User: The target is the LPS-assembly lipoprotein LptE from Pseudomonadota. Which site does this 63-residue minibinder cover?

Target: MRWTILAVAVMLASACGFHVRGDASLSARMQAPYLATPDRYTPFHAELQRSLQAAGAEPAASPETATAVVRVWADETGRNILSISARNTPQEYEVYYRVEYSVTAGGEEILPRQQLALTREYAYDETAVLAKEHEERDIVQALARDLAALVTRRLAAL

Starting binder: QQQRRRLRRRQQMQEMQRQAQQFMQELRQRGPQGRFRLRVRIIDDDGDEEEVYVYVDNRRRRR

Backbone model:
């Protein structure tokens, strides 16, 4: 009877934090974050909300019920054409995702406003135009996911 | 008080730098082709700006 209880407790402790989050569980201040953003329909917002929920947070519906406010000041993606072929089509692109955010809890700034910009260069294949459109969308999604994971990891260290 | 704020901010930047470097190293291990840059910039009311650049060139080698 006691042996069985100990085995269950060990399994629960092992499962609770280590394979879901990877690094650390969120502190009490980050259990119910409110995500203040000018645009809730960006890939970054979706990925950040998913990442925080996977880390055990329950995002708050309003700042009044939140344990912390994560304010997103900028949430932007775009591309730059780096070279053009003789047929006047792009040969190389640079895709970027840029976010700016800060965190307050209890009226106190616990993370100052900071900018994260992740940029990837890639080559364009003129013979696969449709595949390139899907590839760019996938790149934007991957950049957003990577930034959301980075932000979540930073929030977990608070 | 001002000294404690600057020390705390420097610690936050060091932690962000460590996380950024780890992230970019993980990106290299995943093996997506391309050149990646991560820029982290802390925007401060005191007029101090600190920036971290982490760079990974994981372009396809001769394969």
């Amino acid at each position: 009877m006691r042996w069985t209880i100990l085995a269950v407790a060990v399994m629960l402790a092992s499962a609770c934090g280590f394979h879901v989050r990877g690094d650390a569980s969120l502190s009490a201040r980050m259990q119910a974050p409110y995500l203040a953003t000018p645009d809730r329909y960006t890939p970054f917002h979706a990925e950040l909300q998913r990442s925080l929920q996977a880390a055990g947070a329950e995002p708050a519906a309003s700042p009044e019920t939140a344990t912390a406010v994560v304010r997103v000041w900028a949430d932007e993606t775009g591309r730059n054409i780096l070279s053009i072929s003789a047929r006047n089509t792009p040969q190389e692109y640079e895709v970027y995702y840029r976010v700016e955010y800060s965190v307050t809890a209890g009226g106190e700034e616990i993370l100052p406003r900071q900018q994260l910009a992740l940029t990837r260069e890639y080559a364009y294949d003129e013979t696969a135009v449709l595949a390139k459109e899907h590839e760019e969308r996938d790149i934007v999604q991957a950049l957003a996911r990577d930034l959301a994971a980075l932000v979540t990891r930073r929030l977990a260290a608070l | 008080q001002q000294q404690r704020r600057r020390l705390r901010r420097r610690q936050q930047m060091q932690e962000m730098q460590r996380q950024a470097q780890q992230f970019m190293q993980e990106l290299r291990q995943r093996g997506p082709q391309g050149r990646f840059r991560l820029r982290v910039r802390i925007i401060d009311d005191d007029g101090d700006e600190e920036e971290v650049y982490v760079y990974v060139d994981n372009r396809r080698r001769r394969r």

Advisor: Every structure and binding outcome here comes from computation rather than measurement. The binder's strand pairs with the target's backbone along R113 to E121, while its helix meets the target helix bearing D146, L150, R153 and R154. Positions above 63 always belong to the target, and all others named here to the binder. Each trial is compared with the incumbent, the best design so far.

User: Which way does binding move with M24L, Q33Y and R35D?

Advisor: Sharply downward, in the prediction. Originally, helix residue M24 touches target L118, loop residue Q33 hydrogen-bonds to R120 through its backbone, and strand residue R35 forms a salt bridge with E121. Aspartate may repel E121, but the variant cannot be placed reliably, so the cause is uncertain.

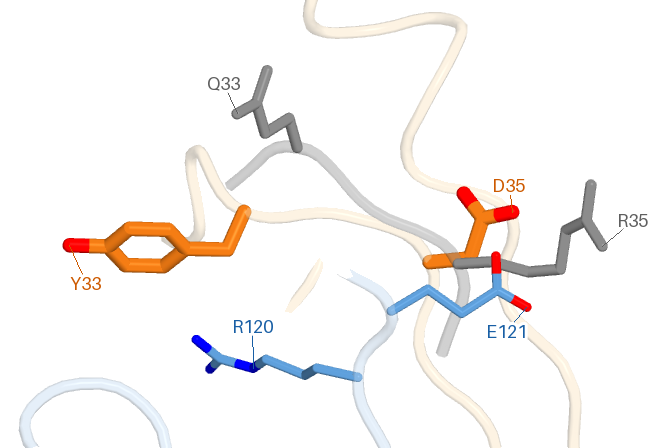
R35D and Q33Y beside target R120 and E121, with old side chains gray, new ones orange and target residues blue. These views use one predicted model apiece and draw its polar contacts as dashes; the discussion ignores those that don't recur across predictions.

User: Any binding benefit from E26D and R35E?

Advisor: None; they are a predicted liability. On the helix, the shorter D26 loses the salt bridge to target R153. E35 keeps its backbone pairing but brings negative charge beside E121. Both changes plausibly cost attraction.

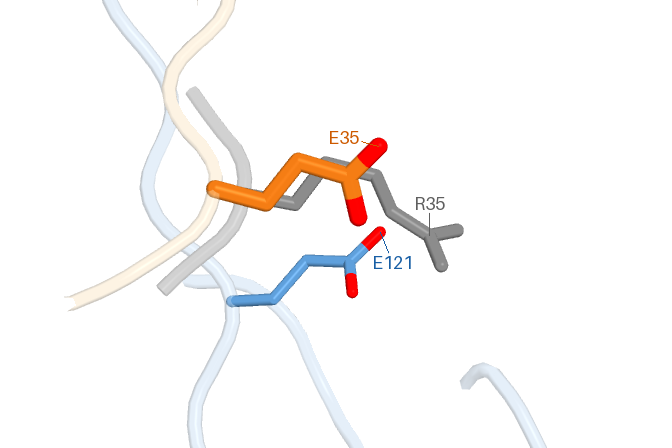
R35E beside target E121.

User: Do E26F, F36L and R41L improve complementarity?

Advisor: No, predicted binding worsens. F26 gives up the bridge to target R153. On the strand, L36 still touches R120, while L41 retains only its backbone bond to Q115. The R30 bridge to D146 and the R39 hydrogen bond to Q115 also disappear.

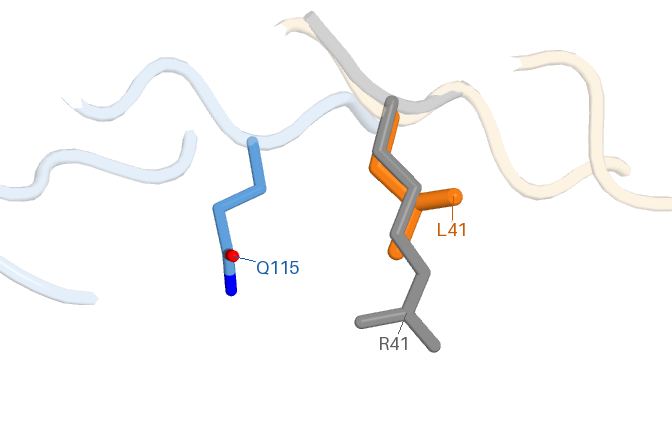
R41L beside target Q115.

User: Do Q3E, Q12V and R35H reduce predicted affinity?

Advisor: No, it seems steady, and the incumbent stays. Helix position 3 makes no lasting contact either way. V12 still touches target P112 but loses the hydrogen bond to I110. H35 replaces the E121 salt bridge with a hydrogen bond, which may compensate.

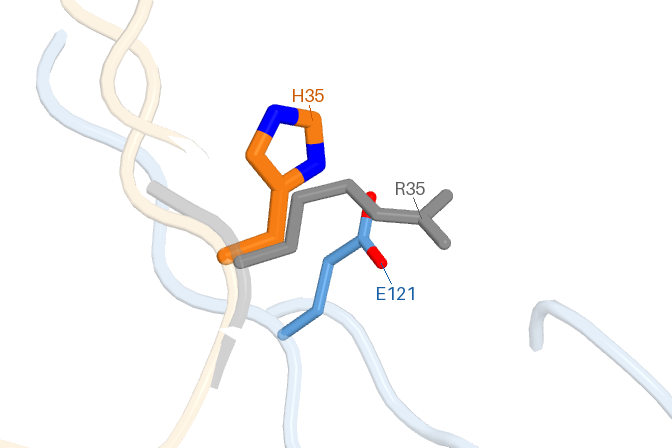
R35H beside target E121.

User: How do Q22H, F23L and F36L affect the favorability of binding?

Advisor: It is predicted to fall. Helix position 22 loses only a glancing contact with target R153, and L36 still meets R120. L23 keeps L150 but no longer reaches D146, and R39 loses its bond to Q115. Leucines may fill this interface less well than aromatic rings.

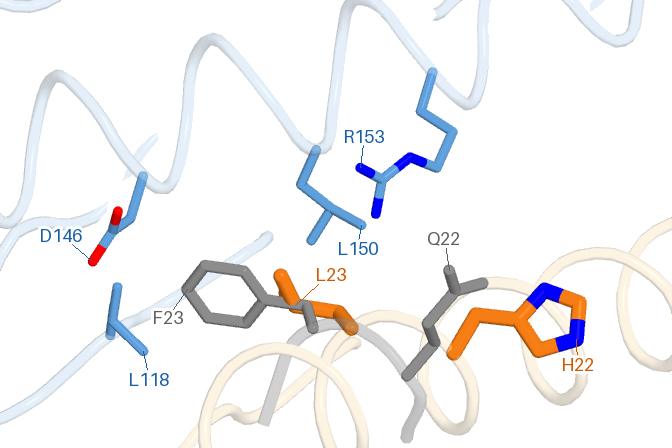
F23L and Q22H with target L118, D146, L150 and R153.

User: Does the variant with F36L, I42H and I43E lose affinity?

Advisor: Yes, a loss is predicted. L36 keeps target R120, while H42, at the strand's end, shifts from P112 to Q114. Loop residue E43 loses the backbone bond to R113, suggesting that the pairing frays despite new contacts along the helix.

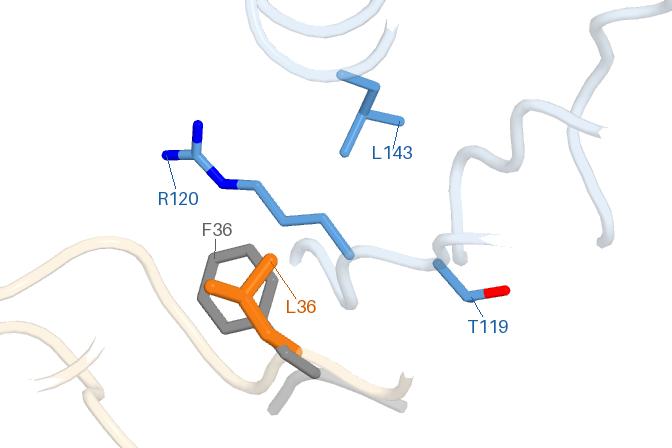
F36L with target T119, R120 and L143.

User: In which direction do R35K, L38F and R41K take binding?

Advisor: Downward, as modelled. Strand residue F38 adds target L116 to its contacts with L118 and L150. Both lysines keep their backbone bonds, but the E121 salt bridge goes, as do the side-chain contacts of positions 39 and 41 with Q115. The extra packing apparently fails to compensate.

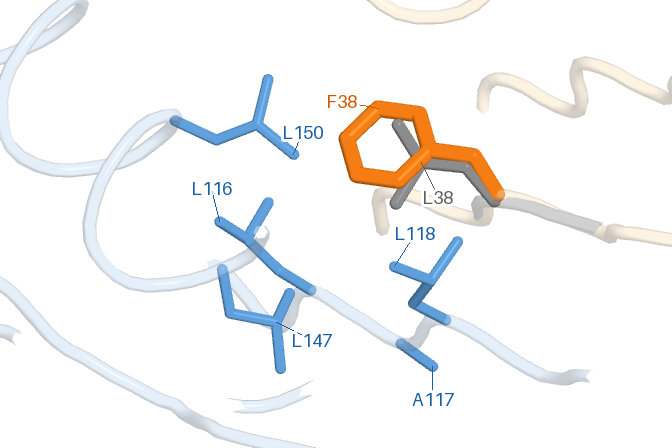
L38F with target L116, A117, L118, L147 and L150.

User: Is there a benefit from Q19E and R41Y?

Advisor: No, the pair is a computed liability. Helix residue E19 gains a salt bridge to target R154 but leaves R153. Y41 preserves its Q115 contacts, although R39 loses its bond there. These contacts do not clearly explain the decline.

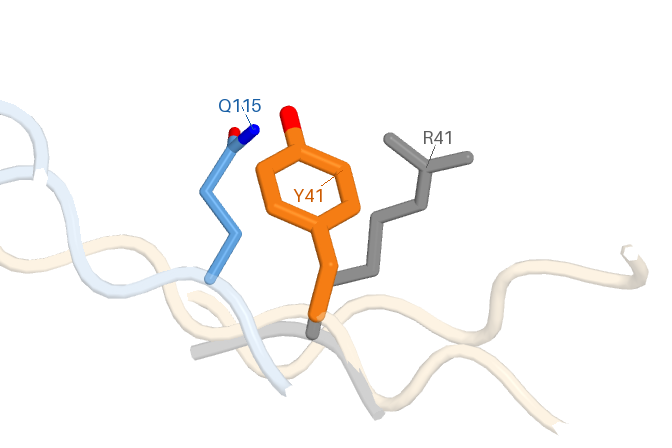
R41Y beside target Q115.

User: Do F36Q and R39E make a better fit?

Advisor: No, predicted binding is about unchanged, so neither is kept. Q36 adds a hydrogen bond to target R120 as Q33 loses its own. E39 gives up Q115 but maintains the strand's backbone pairing with A117.

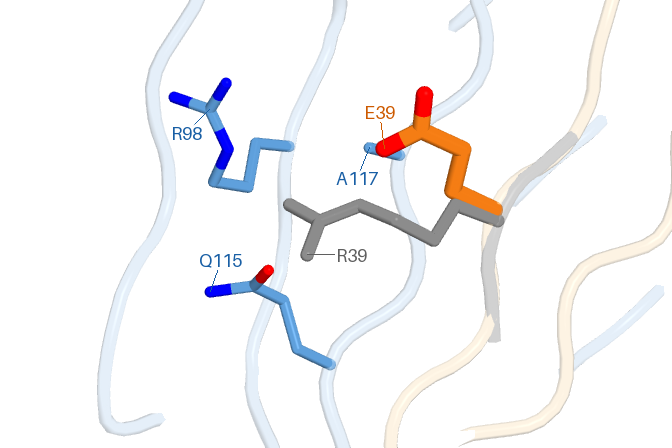
R39E with target R98, Q115 and A117.

User: Do Q33P and F36W reduce affinity?

Advisor: No, predicted affinity increases, and this becomes the incumbent. P33 preserves the backbone bond to target R120. Where phenylalanine meets only R120, W36 also reaches L118 and L143, although R30 loses its bridge to D146. The larger ring plausibly fills hydrophobic space between the target's strand and helix, and proline may steady the loop. Neither substitution is tested alone.

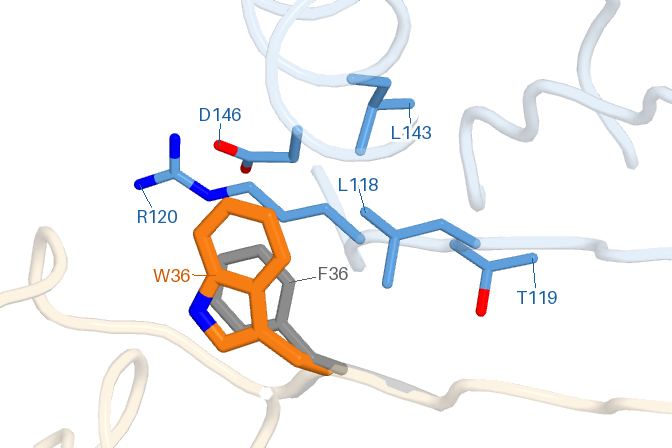
F36W with target L118, T119, R120, L143 and D146.

User: What happens to binding favorability with R35N, R41Q and I43P?

Advisor: It drops steeply in the prediction. N35 trades the salt bridge with target E121 for a hydrogen bond, and Q41 keeps only its backbone bond to Q115. P43 loses the pairing with R113, probably because proline has no backbone NH to donate.

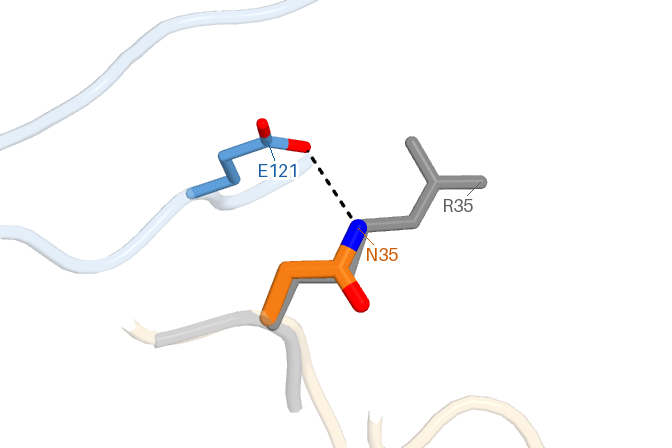
R35N beside target E121.

User: Is affinity lost with R9W and R39Y?

Advisor: No, predicted affinity is roughly preserved, and the incumbent stays. On the helix, W9 only grazes target P112, which R9 rests against. Y39 exchanges the Q115 hydrogen bond for packing against Q115 and A117, perhaps an even trade.

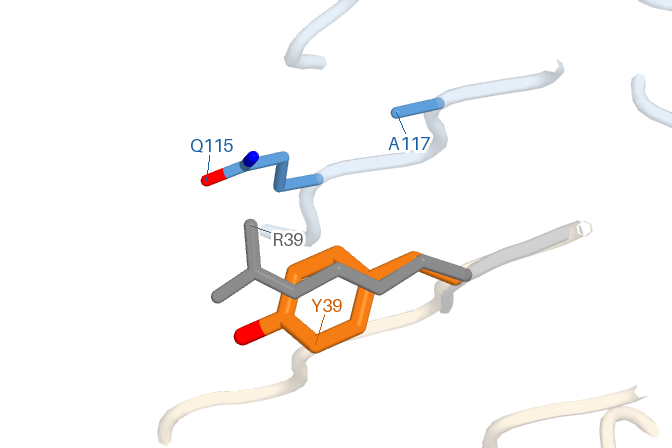
R39Y beside target Q115 and A117.

User: Which way does binding go with Q19E, R35K and I42L?

Advisor: Upward, by prediction, and all three join the incumbent. Position 19 moves from touching target R154 to a salt bridge with R153, while binder E15 gains one with R154. K35 keeps the E121 bridge, and L42 keeps P112. Pairing both arginines with acids may explain the gain, but Q19E and R35K each also appear in an earlier losing variant, so context seems to matter.

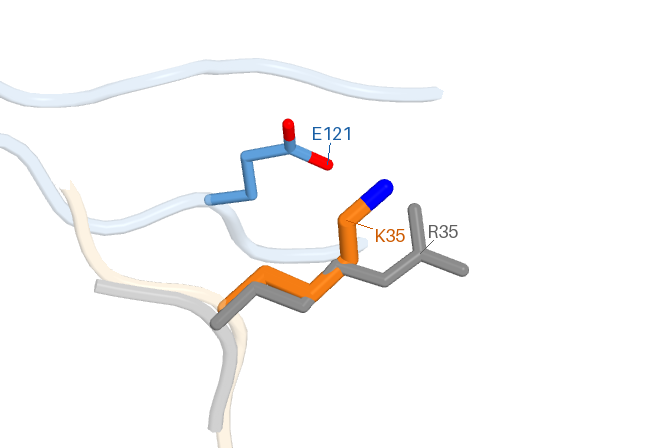
R35K beside target E121.

User: Any benefit from L27I, K35H and W36Y?

Advisor: None; predicted binding suffers. Helix residue I27 gains contact with target L118, but Y36 loses L118 and L143, keeping only R120. H35 hydrogen-bonds to E121 in place of the salt bridge, and the E15 bridge to R154 goes. The shorter reach at 36 is one likely cost.

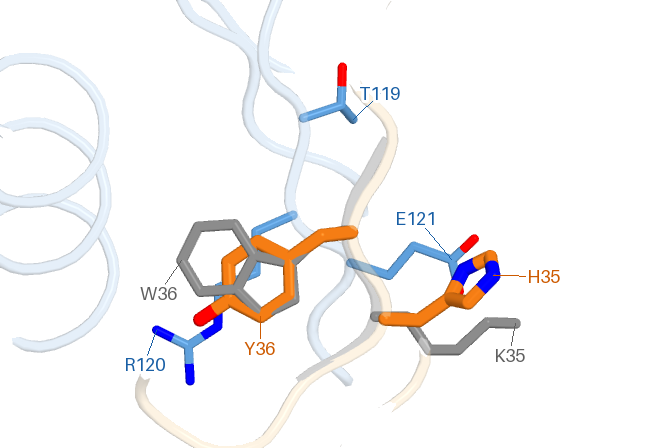
K35H and W36Y with target T119, R120 and E121, the old binder overlaid on the new pose.

User: Do E19I and L27E improve complementarity?

Advisor: No, modelled binding is far worse. I19 touches target R153 and R154 but cannot pair with their charges, and the bridges from both 15 and 19 vanish. E27 puts an acid beside D146, which leucine only brushes, probably adding repulsion.

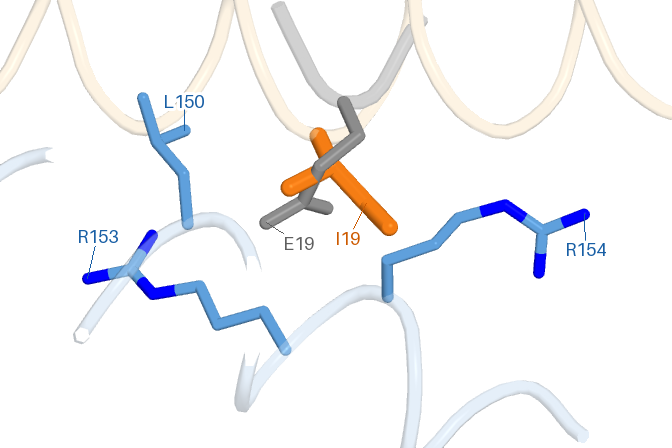
E19I with target L150, R153 and R154.

User: Do Q12D and R39W reduce affinity?

Advisor: Yes, it is expected to decrease. D12 loses contact with target P112. W39 stays against A117 and removes a positive charge near R98, but forfeits the Q115 hydrogen bond. Other substitutions at 39 shed that bond with little net effect, so it is unlikely to be the whole explanation.

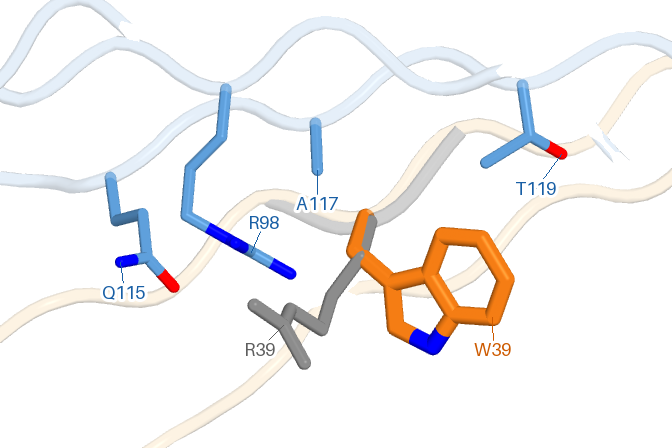
R39W with target R98, Q115, A117 and T119.

User: Which design is best overall, and what does this target want?

Advisor: The best carries Q19E, Q33P, R35K, F36W and I42L. It is predicted to bind far better than the start, with a confidently modelled interface.

Final binder: QQQRRRLRRRQQMQEMQREAQQFMQELRQRGPPGKWRLRVRLIDDDGDEEEVYVYVDNRRRRR

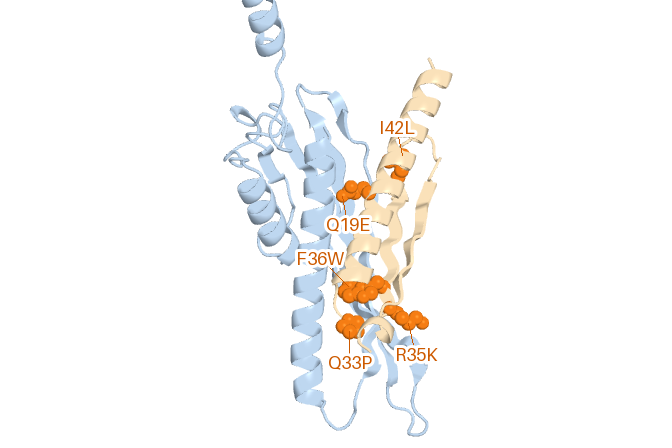
The final complex, with the target pale blue, the binder pale orange and the substituted side chains as orange spheres.

The predictions favor continuous backbone pairing from binder positions 35, 37, 39, 41 and 43 to target E121, T119, A117, Q115 and R113. Hydrophobic side chains line this pairing: tryptophan at 36 reaching L118 and L143, F23 and L38 against L150, V40 against L116, and leucine or isoleucine at 42 against P112. Proline suits the loop at 33, and position 39 tolerates some variety.

They also favor matched charges, with glutamates at 15, 19 and 26 facing target R153 and R154, and basic residues at 35 and 37 facing E121 and E94. Because substitutions come in groups, individual blame is inferred, but the predictions argue against acids at 27 or 35, smaller side chains in place of F23 or W36, replacing R41, and proline or glutamate at 43.